User: The target is NHP2-like protein 1 from the Andropogoneae grasses, and the binder is a 63-residue minibinder.

Target sequence: MESVVNPKAYPLADAQLTMGILDIIQQAANYKQLKKGANEATKTLNRGISEFVVMAADTEPLEILLHLPLLAEDKNVPYVFVPSKQALGRACGVTRPVIACSVTSNEGSQLKLQIQGLKDSIEKLLI

Starting binder: SKEEYRRVRKELERVSEKYIKTAEKFEENEGDEEAREKYIRIMRELLEEMERLLREIRRLRRQ

Here is the predicted structure of the unmutated complex.
């Protein structure tokens, strides 16, 4: 049963959106606008500094992530699942899997327009 | 009231942090399946508490 995508991993990005998400995450890491891990993502949501949250749908057990959609919805922060924690880890610039991360706000960021475009795409999945 | 709203918000933050700590305990108990099942049950209970707190927050915002 654990070999299939958990239906609670909603919304799940398709292949094209996943590529865009992972690219932005790599750039956010380079600009120090990325917090890695479920604990750090939780803190960014509670502090109001998260632009969006990305989670890995192949996380087992998925329960360790499921508070993040609730907090994100409360804060009106877009959130999305990508299929692979290994791919997310590579995008984050680490050699280990990453099950969740948060792209953070930076007023002077060179990524501002790209982040907004991605947020718009993620929000359309929730229709 | 504003005092009640702030109290519920603080409690939500506390519960979310407890959720993370419980997930950490789950990870720390590799090989102890009974303990891991216990922590999953606790996480599910905390999710229910978070949902209740979020419903209360929505109610208080309308007042």
């Amino acid at each position: 049963m654990e070999s299939v995508v958990n239906p609670k991993a909603y919304p799940l990005a398709d292949a094209q959106l996943t590529m865009g998400i992972l690219d932005i995450i790599q750039q956010a890491a380079n600009y120090k606008q990325l917090k890695k891990g479920a604990n750090e993502a939780t803190k960014t949501l509670n502090r109001g500094i998260s632009e969006f949250v990305v989670m890995a749908a192949d996380t087992e057990p998925l329960e360790i992530l499921l508070h993040l959609p609730l907090l994100a919805e409360d804060k009106n922060v877009p959130y999305v699942f990508v299929p692979s924690k290994q791919a997310l880890g590579r995008a984050c610039g680490v050699t280990r899997p990453v099950i969740a991360c948060s792209v953070t706000s930076n007023e002077g960021s060179q990524l501002k327009l790209q982040i907004q475009g991605l947020k718009d795409s993620i929000e359309k999945l929730l229709i | 009231s504003k005092e009640e709203y702030r109290r519920v918000r603080k409690e939500l933050e506390r519960v979310s942090e407890k959720y993370i700590k419980t997930a950490e305990k789950f990870e720390e108990n590799e090989g102890d399946e009974e303990a891991r099942e216990k922590y999953i049950r606790i996480m599910r209970e905390l999710l229910e508490e978070m949902e209740r707190l979020l419903r209360e927050i929505r109610r208080l915002r309308r007042q």

What is the site like?

Reply: It is mostly helical. The target offers a nonpolar stretch of Pro61, Ile64, Leu66, Leu70 and Leu71 around His67, acidic Glu63 and Asp74, and a polar flank of Asn39, Thr42, Lys43 and Asn46. Two binder helices lie against it. All structures and binding effects here are computed, not measured.

User: Would the binder mutations I40L/M43E be worth keeping?

Reply: No, predicted binding declines. Binder Ile40 rests against target Pro61 and Glu63, and Met43 against target Ile64, but the mutant cannot be placed reliably. A charge beside Ile64 may be costly, though neither mutation is tested alone.

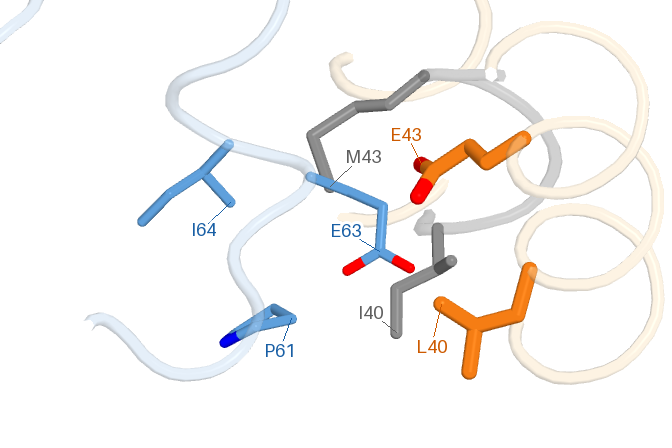
I40L/M43E near target Pro61, Glu63 and Ile64, with old side chains gray, new ones orange and target residues blue. Here and below, any dashes link polar atoms that lie close in one sampled model; the text counts only contacts that most of the models share.

User: Does I20W increase binding, decrease it or leave it unchanged?

Reply: It decreases predicted binding. Binder Ile20 fits against target Asn39 and Thr42. With tryptophan no dependable arrangement emerges, perhaps because the ring is too bulky.

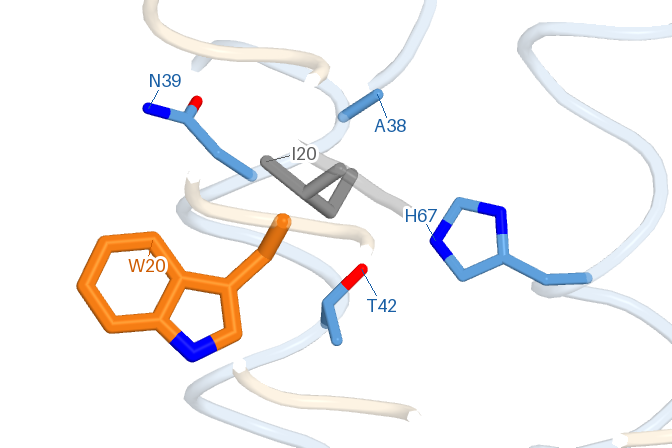
I20W near target Asn39, Thr42 and His67.

User: What does R9Y do to binding?

Reply: Decline, as predicted. Binder Arg9 forms a salt bridge with target Asp74, despite lying near positive target Lys75. Tyrosine cannot supply that charge, which may be why the binder's placement becomes uncertain.

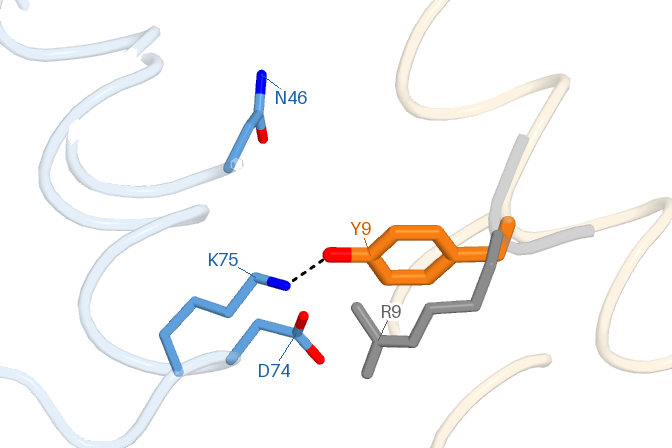
R9Y near target Asp74 and Lys75.

User: What do you predict for target engagement with E24L?

Reply: Probably no change. Binder Glu24 only grazes target Asn39, and leucine finds no lasting partner. Other contacts come and go without net benefit, so the starting design remains the running best.

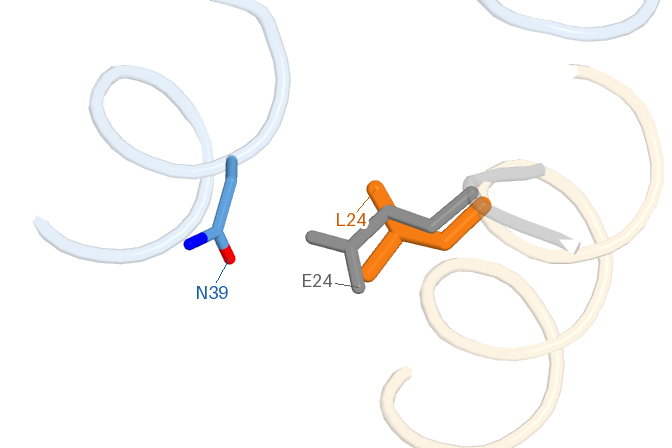
E24L near target Asn39.

User: Does E51R bind less well than the running best?

Reply: No, it is predicted to bind better and becomes the running best. Binder Glu51 and Arg51 both lean on target Leu70, so the contacts do not explain the gain. Positive charge might suit a surface bearing target Glu63 and Asp74.

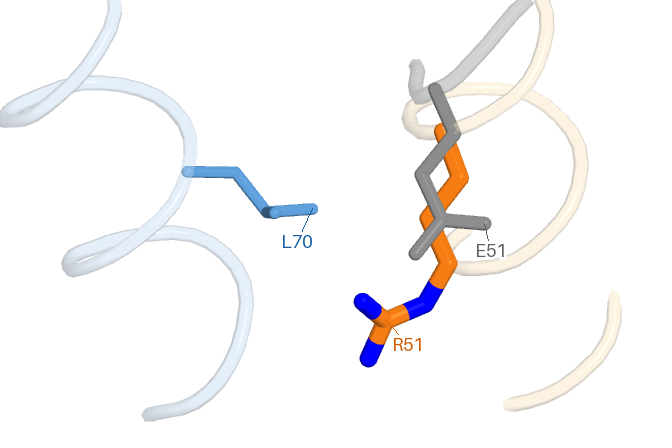
E51R beside target Leu70.

User: Would M50W/R61Y be worth adopting?

Reply: No, modelled binding falls. In the running best, binder Met50 nestles against target His67 and Leu71, and binder Arg61 pairs with target Asp74. The mutant has no trustworthy placement. Crowding, the lost charge or both could be responsible.

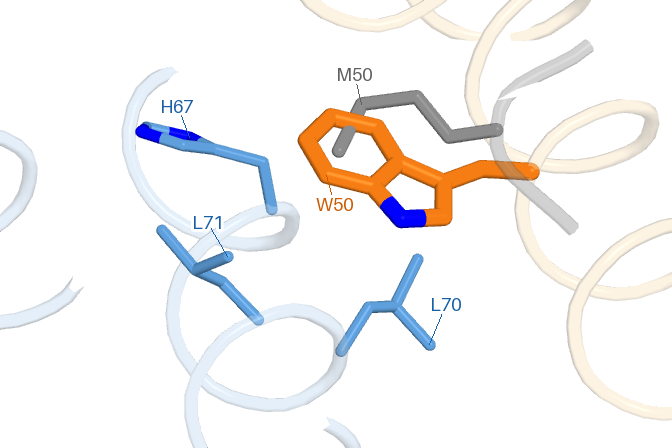
M50W near target His67, Leu70 and Leu71.

User: How would you classify the effect of Y19V?

Reply: Predicted binding is greatly increased, and the mutation is carried forward. Binder Tyr19 hydrogen-bonds to the backbone of target Glu63 and touches target Ile64 and His67; valine keeps only His67. Binder Ala23 and Met43 also lose target Ile64. However, binder Ser16 gains a hydrogen bond to target Asn46, while binder Ile20 gains a backbone hydrogen bond to target Asn39 and reaches target Lys43. The smaller side chain plausibly lets the first helix settle against the polar flank.

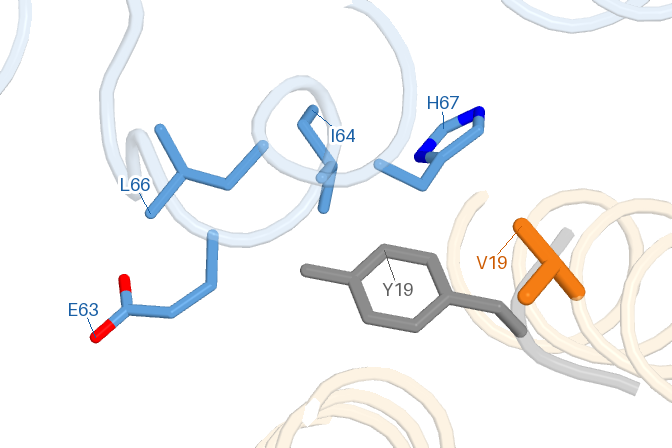
Y19V near target Glu63, Ile64 and His67.

User: Can you sum up A23N?

Reply: Improvement, by prediction, making this the running best. Binder Ala23 hardly reaches target Asn39, whereas asparagine hydrogen-bonds to it and to the backbone of target Ile64. It appears to fill space that alanine leaves empty.

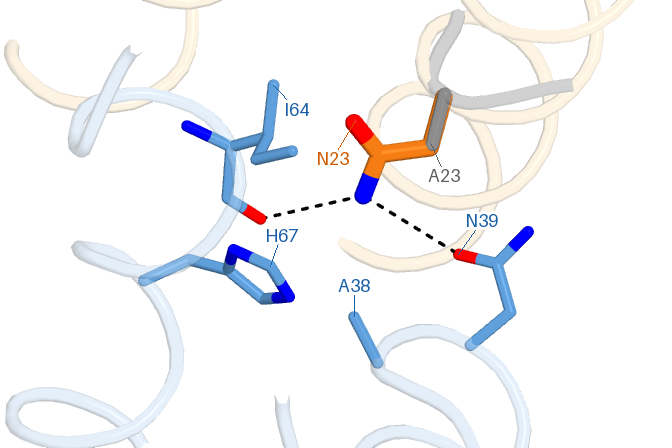
A23N near target Asn39 and Ile64.

User: What should E13H do to engagement?

Reply: Probably nothing. Binder Glu13 has no stable partner on the target. Histidine reaches target Asn46, but the contact brings no predicted advantage and the mutation is left out.

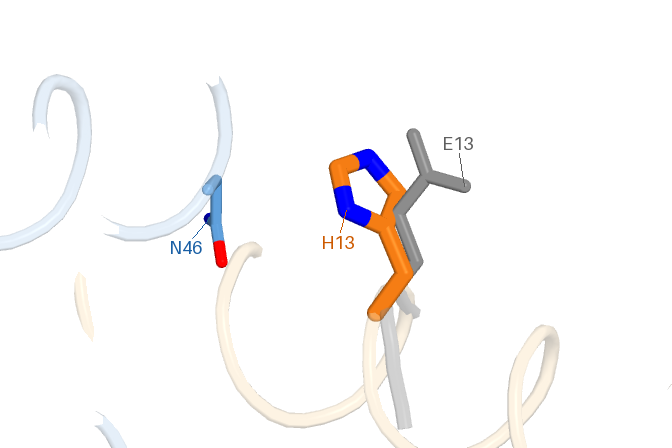
E13H beside target Asn46.

User: Is L12F a weaker binder than the running best?

Reply: Yes, it is expected to bind less well. Binder Leu12 now just brushes target Asp74, while phenylalanine lies against target Leu71. That looks like a sensible nonpolar pairing, so the contacts leave the decline unexplained.

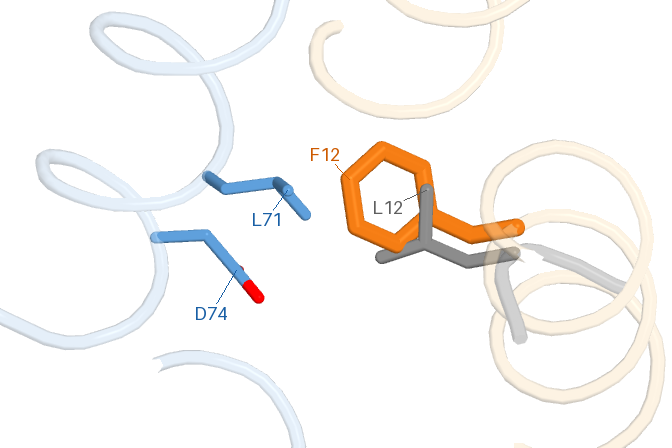
L12F near target Leu71 and Asp74.

User: Is F26W worth keeping for binding?

Reply: Not especially; predicted binding barely changes, and the running best stands. Binder Phe26 and Trp26 both cover target Pro61 and Ile64, suggesting that either ring serves.

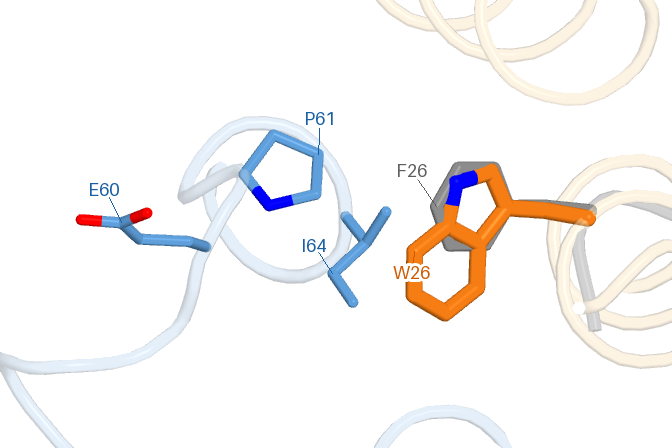
F26W near target Pro61 and Ile64.

User: Is binding increased, decreased or unchanged with N23V/F26W?

Reply: Increased, according to the prediction, and both mutations are carried forward. Binder position 23 trades its hydrogen bonds for close packing against target Asn39 and Ile64, while Trp26 keeps the contacts of Phe26. Binder Met43 gains target His67, and binder Ile40 loses target Glu63. Since F26W alone is neutral, valine probably supplies the gain, with a snug fit mattering more than hydrogen bonding.

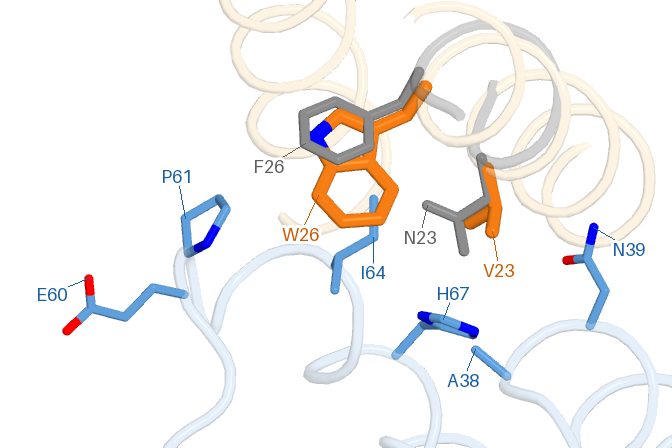
N23V/F26W near target Asn39, Pro61 and Ile64.

User: What is the verdict on L12F/I20V?

Reply: Decline, as modelled. Binder Phe12 meets target Leu71 and Asp74. Binder Val20 retains the backbone hydrogen bond to target Asn39 and the contact with target Thr42, but loses isoleucine's packing against target Asn39 and Lys43. Binder Ser16 loses its bond to target Asn46, although binder Arg58 gains a salt bridge with target Glu73. L12F is already unfavorable alone, so valine's share is unclear.

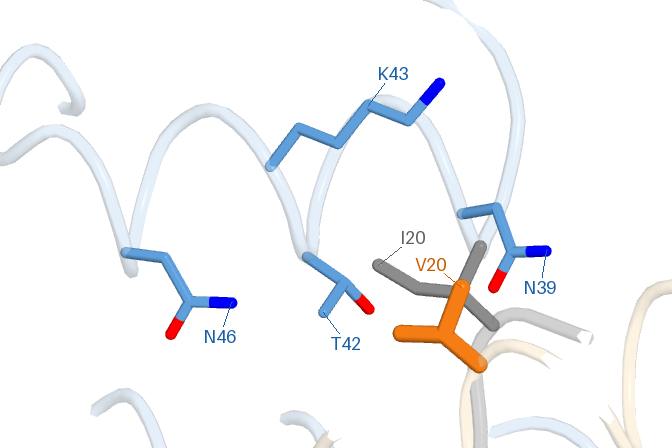
I20V near target Asn39, Thr42 and Lys43.

User: How is S16A likely to affect engagement?

Reply: Probably no change, so serine stays. Binder Ser16 hydrogen-bonds to target Asn46, which alanine only skims. That bond seems dispensable, and is thus unlikely to explain the Y19V gain by itself.

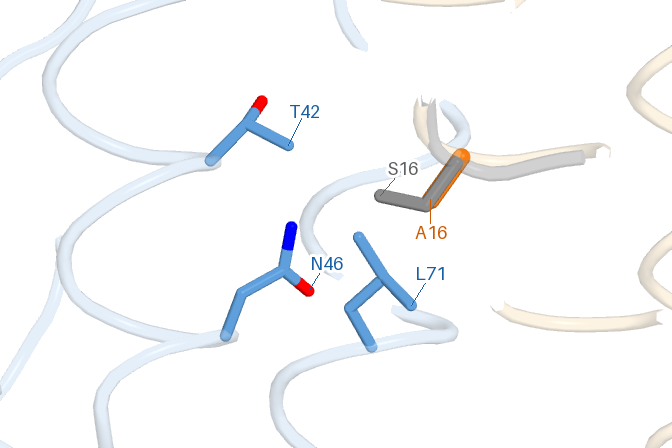
S16A near target Thr42, Asn46 and Leu71.

User: Does V8T/I40V bind less well than the running best?

Reply: No, about as well in the prediction, and it is not adopted. Neither valine nor threonine at binder position 8 holds a contact with the target. Binder Ile40 spans target Pro61 and Ile64, while the shorter valine reaches only Pro61.

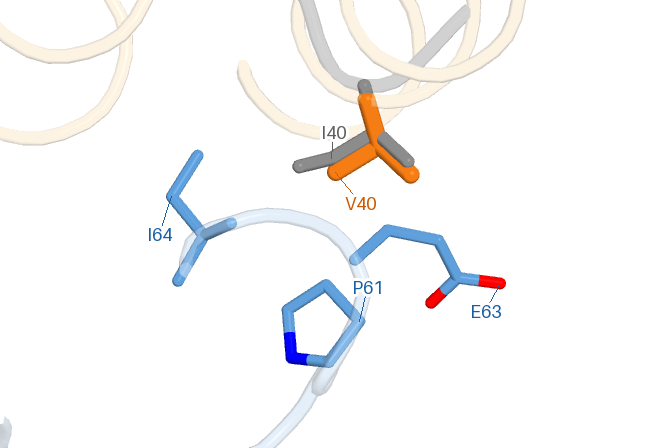
I40V near target Pro61 and Ile64.

User: Would I20D be worth keeping?

Reply: No, predicted binding drops sharply. Binder Ile20 sits against target Asn39, Thr42 and Lys43, with its backbone bonded to Asn39. Aspartate keeps only Thr42 and forms no salt bridge with Lys43. Although these neighbors are polar, their carbon atoms seem to favor a nonpolar partner, and partly burying a charge is probably costly.

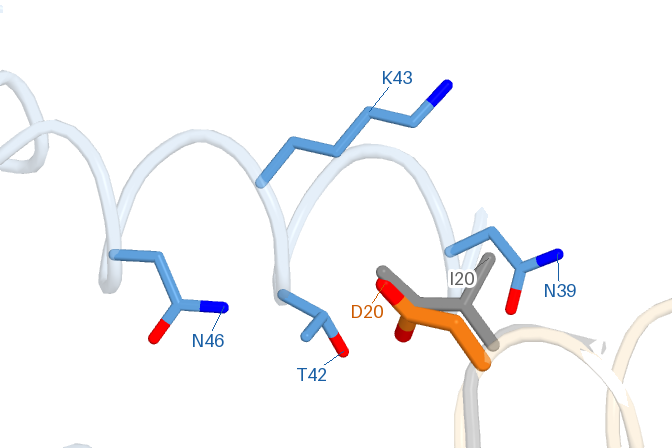
I20D near target Asn39, Thr42 and Lys43.

User: How would you classify I40V alone?

Reply: Essentially unchanged in predicted binding, so isoleucine stays. Binder Val40 again keeps target Pro61 and gives up target Ile64, perhaps cheaply because binder Val23, Trp26 and Met43 also cover that residue in the running best.

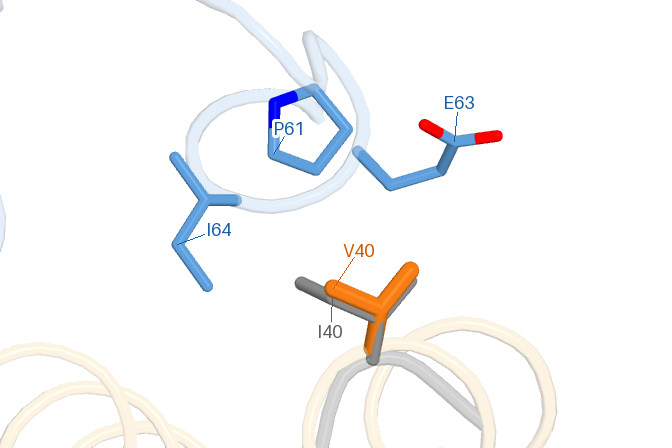
I40V near target Pro61, Glu63 and Ile64.

User: What effect does V8T have alone?

Reply: None is predicted, and the running best stands. Binder Val8 and Thr8 both lack a persistent target contact, so the added hydroxyl apparently has nothing to engage.

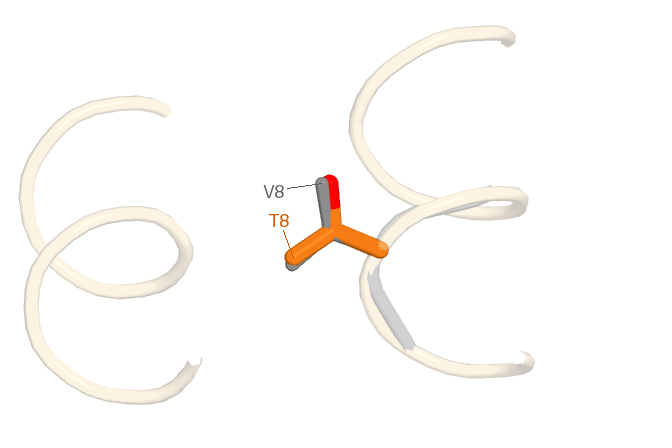
V8T, with no target residue close enough to be drawn.

User: Which design is best overall?

Reply: The one carrying Y19V/A23V/F26W/E51R relative to the start. It is predicted to bind far better, with a confidently modelled interface.

Final binder: SKEEYRRVRKELERVSEKVIKTVEKWEENEGDEEAREKYIRIMRELLEEMRRLLREIRRLRRQ

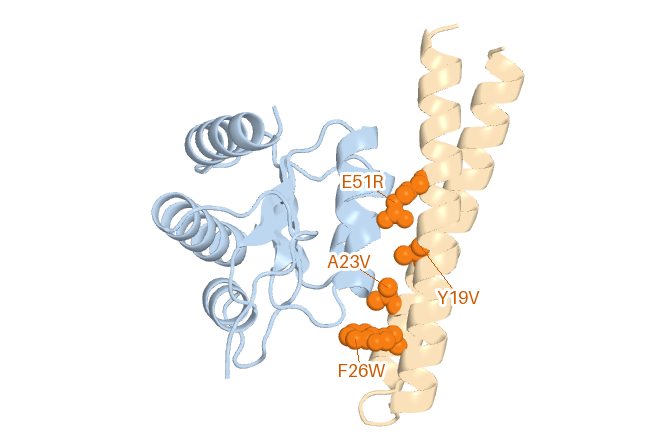
The final complex, with the target pale blue, the binder pale orange and side chains that differ from the start as orange spheres.

User: What does this target want from a binder?

Reply: The predictions favor compact nonpolar side chains on the first helix: binder Val19 against target His67, Ile20 against target Asn39, Thr42 and Lys43, and Val23 between target Asn39 and Ile64. Either phenylalanine or tryptophan at binder position 26 can cover target Pro61 and Ile64.

On the second helix, binder Ile40, Met43, Leu47, Met50 and Leu54 line the target's nonpolar stretch, and valine also serves at 40. Arginine is favored over glutamate at binder position 51. Binder Arg9 and Arg61 pair with target Asp74, and binder Arg44 with target Glu63, although Arg44, Leu47 and Leu54 are never varied.

The predictions argue against tyrosine at binder positions 9 and 19, phenylalanine at 12, tryptophan at 20 and especially aspartate at 20. I40L/M43E and M50W/R61Y are disfavored as pairs, while the mutations tried at binder positions 8, 13, 16 and 24 make little difference.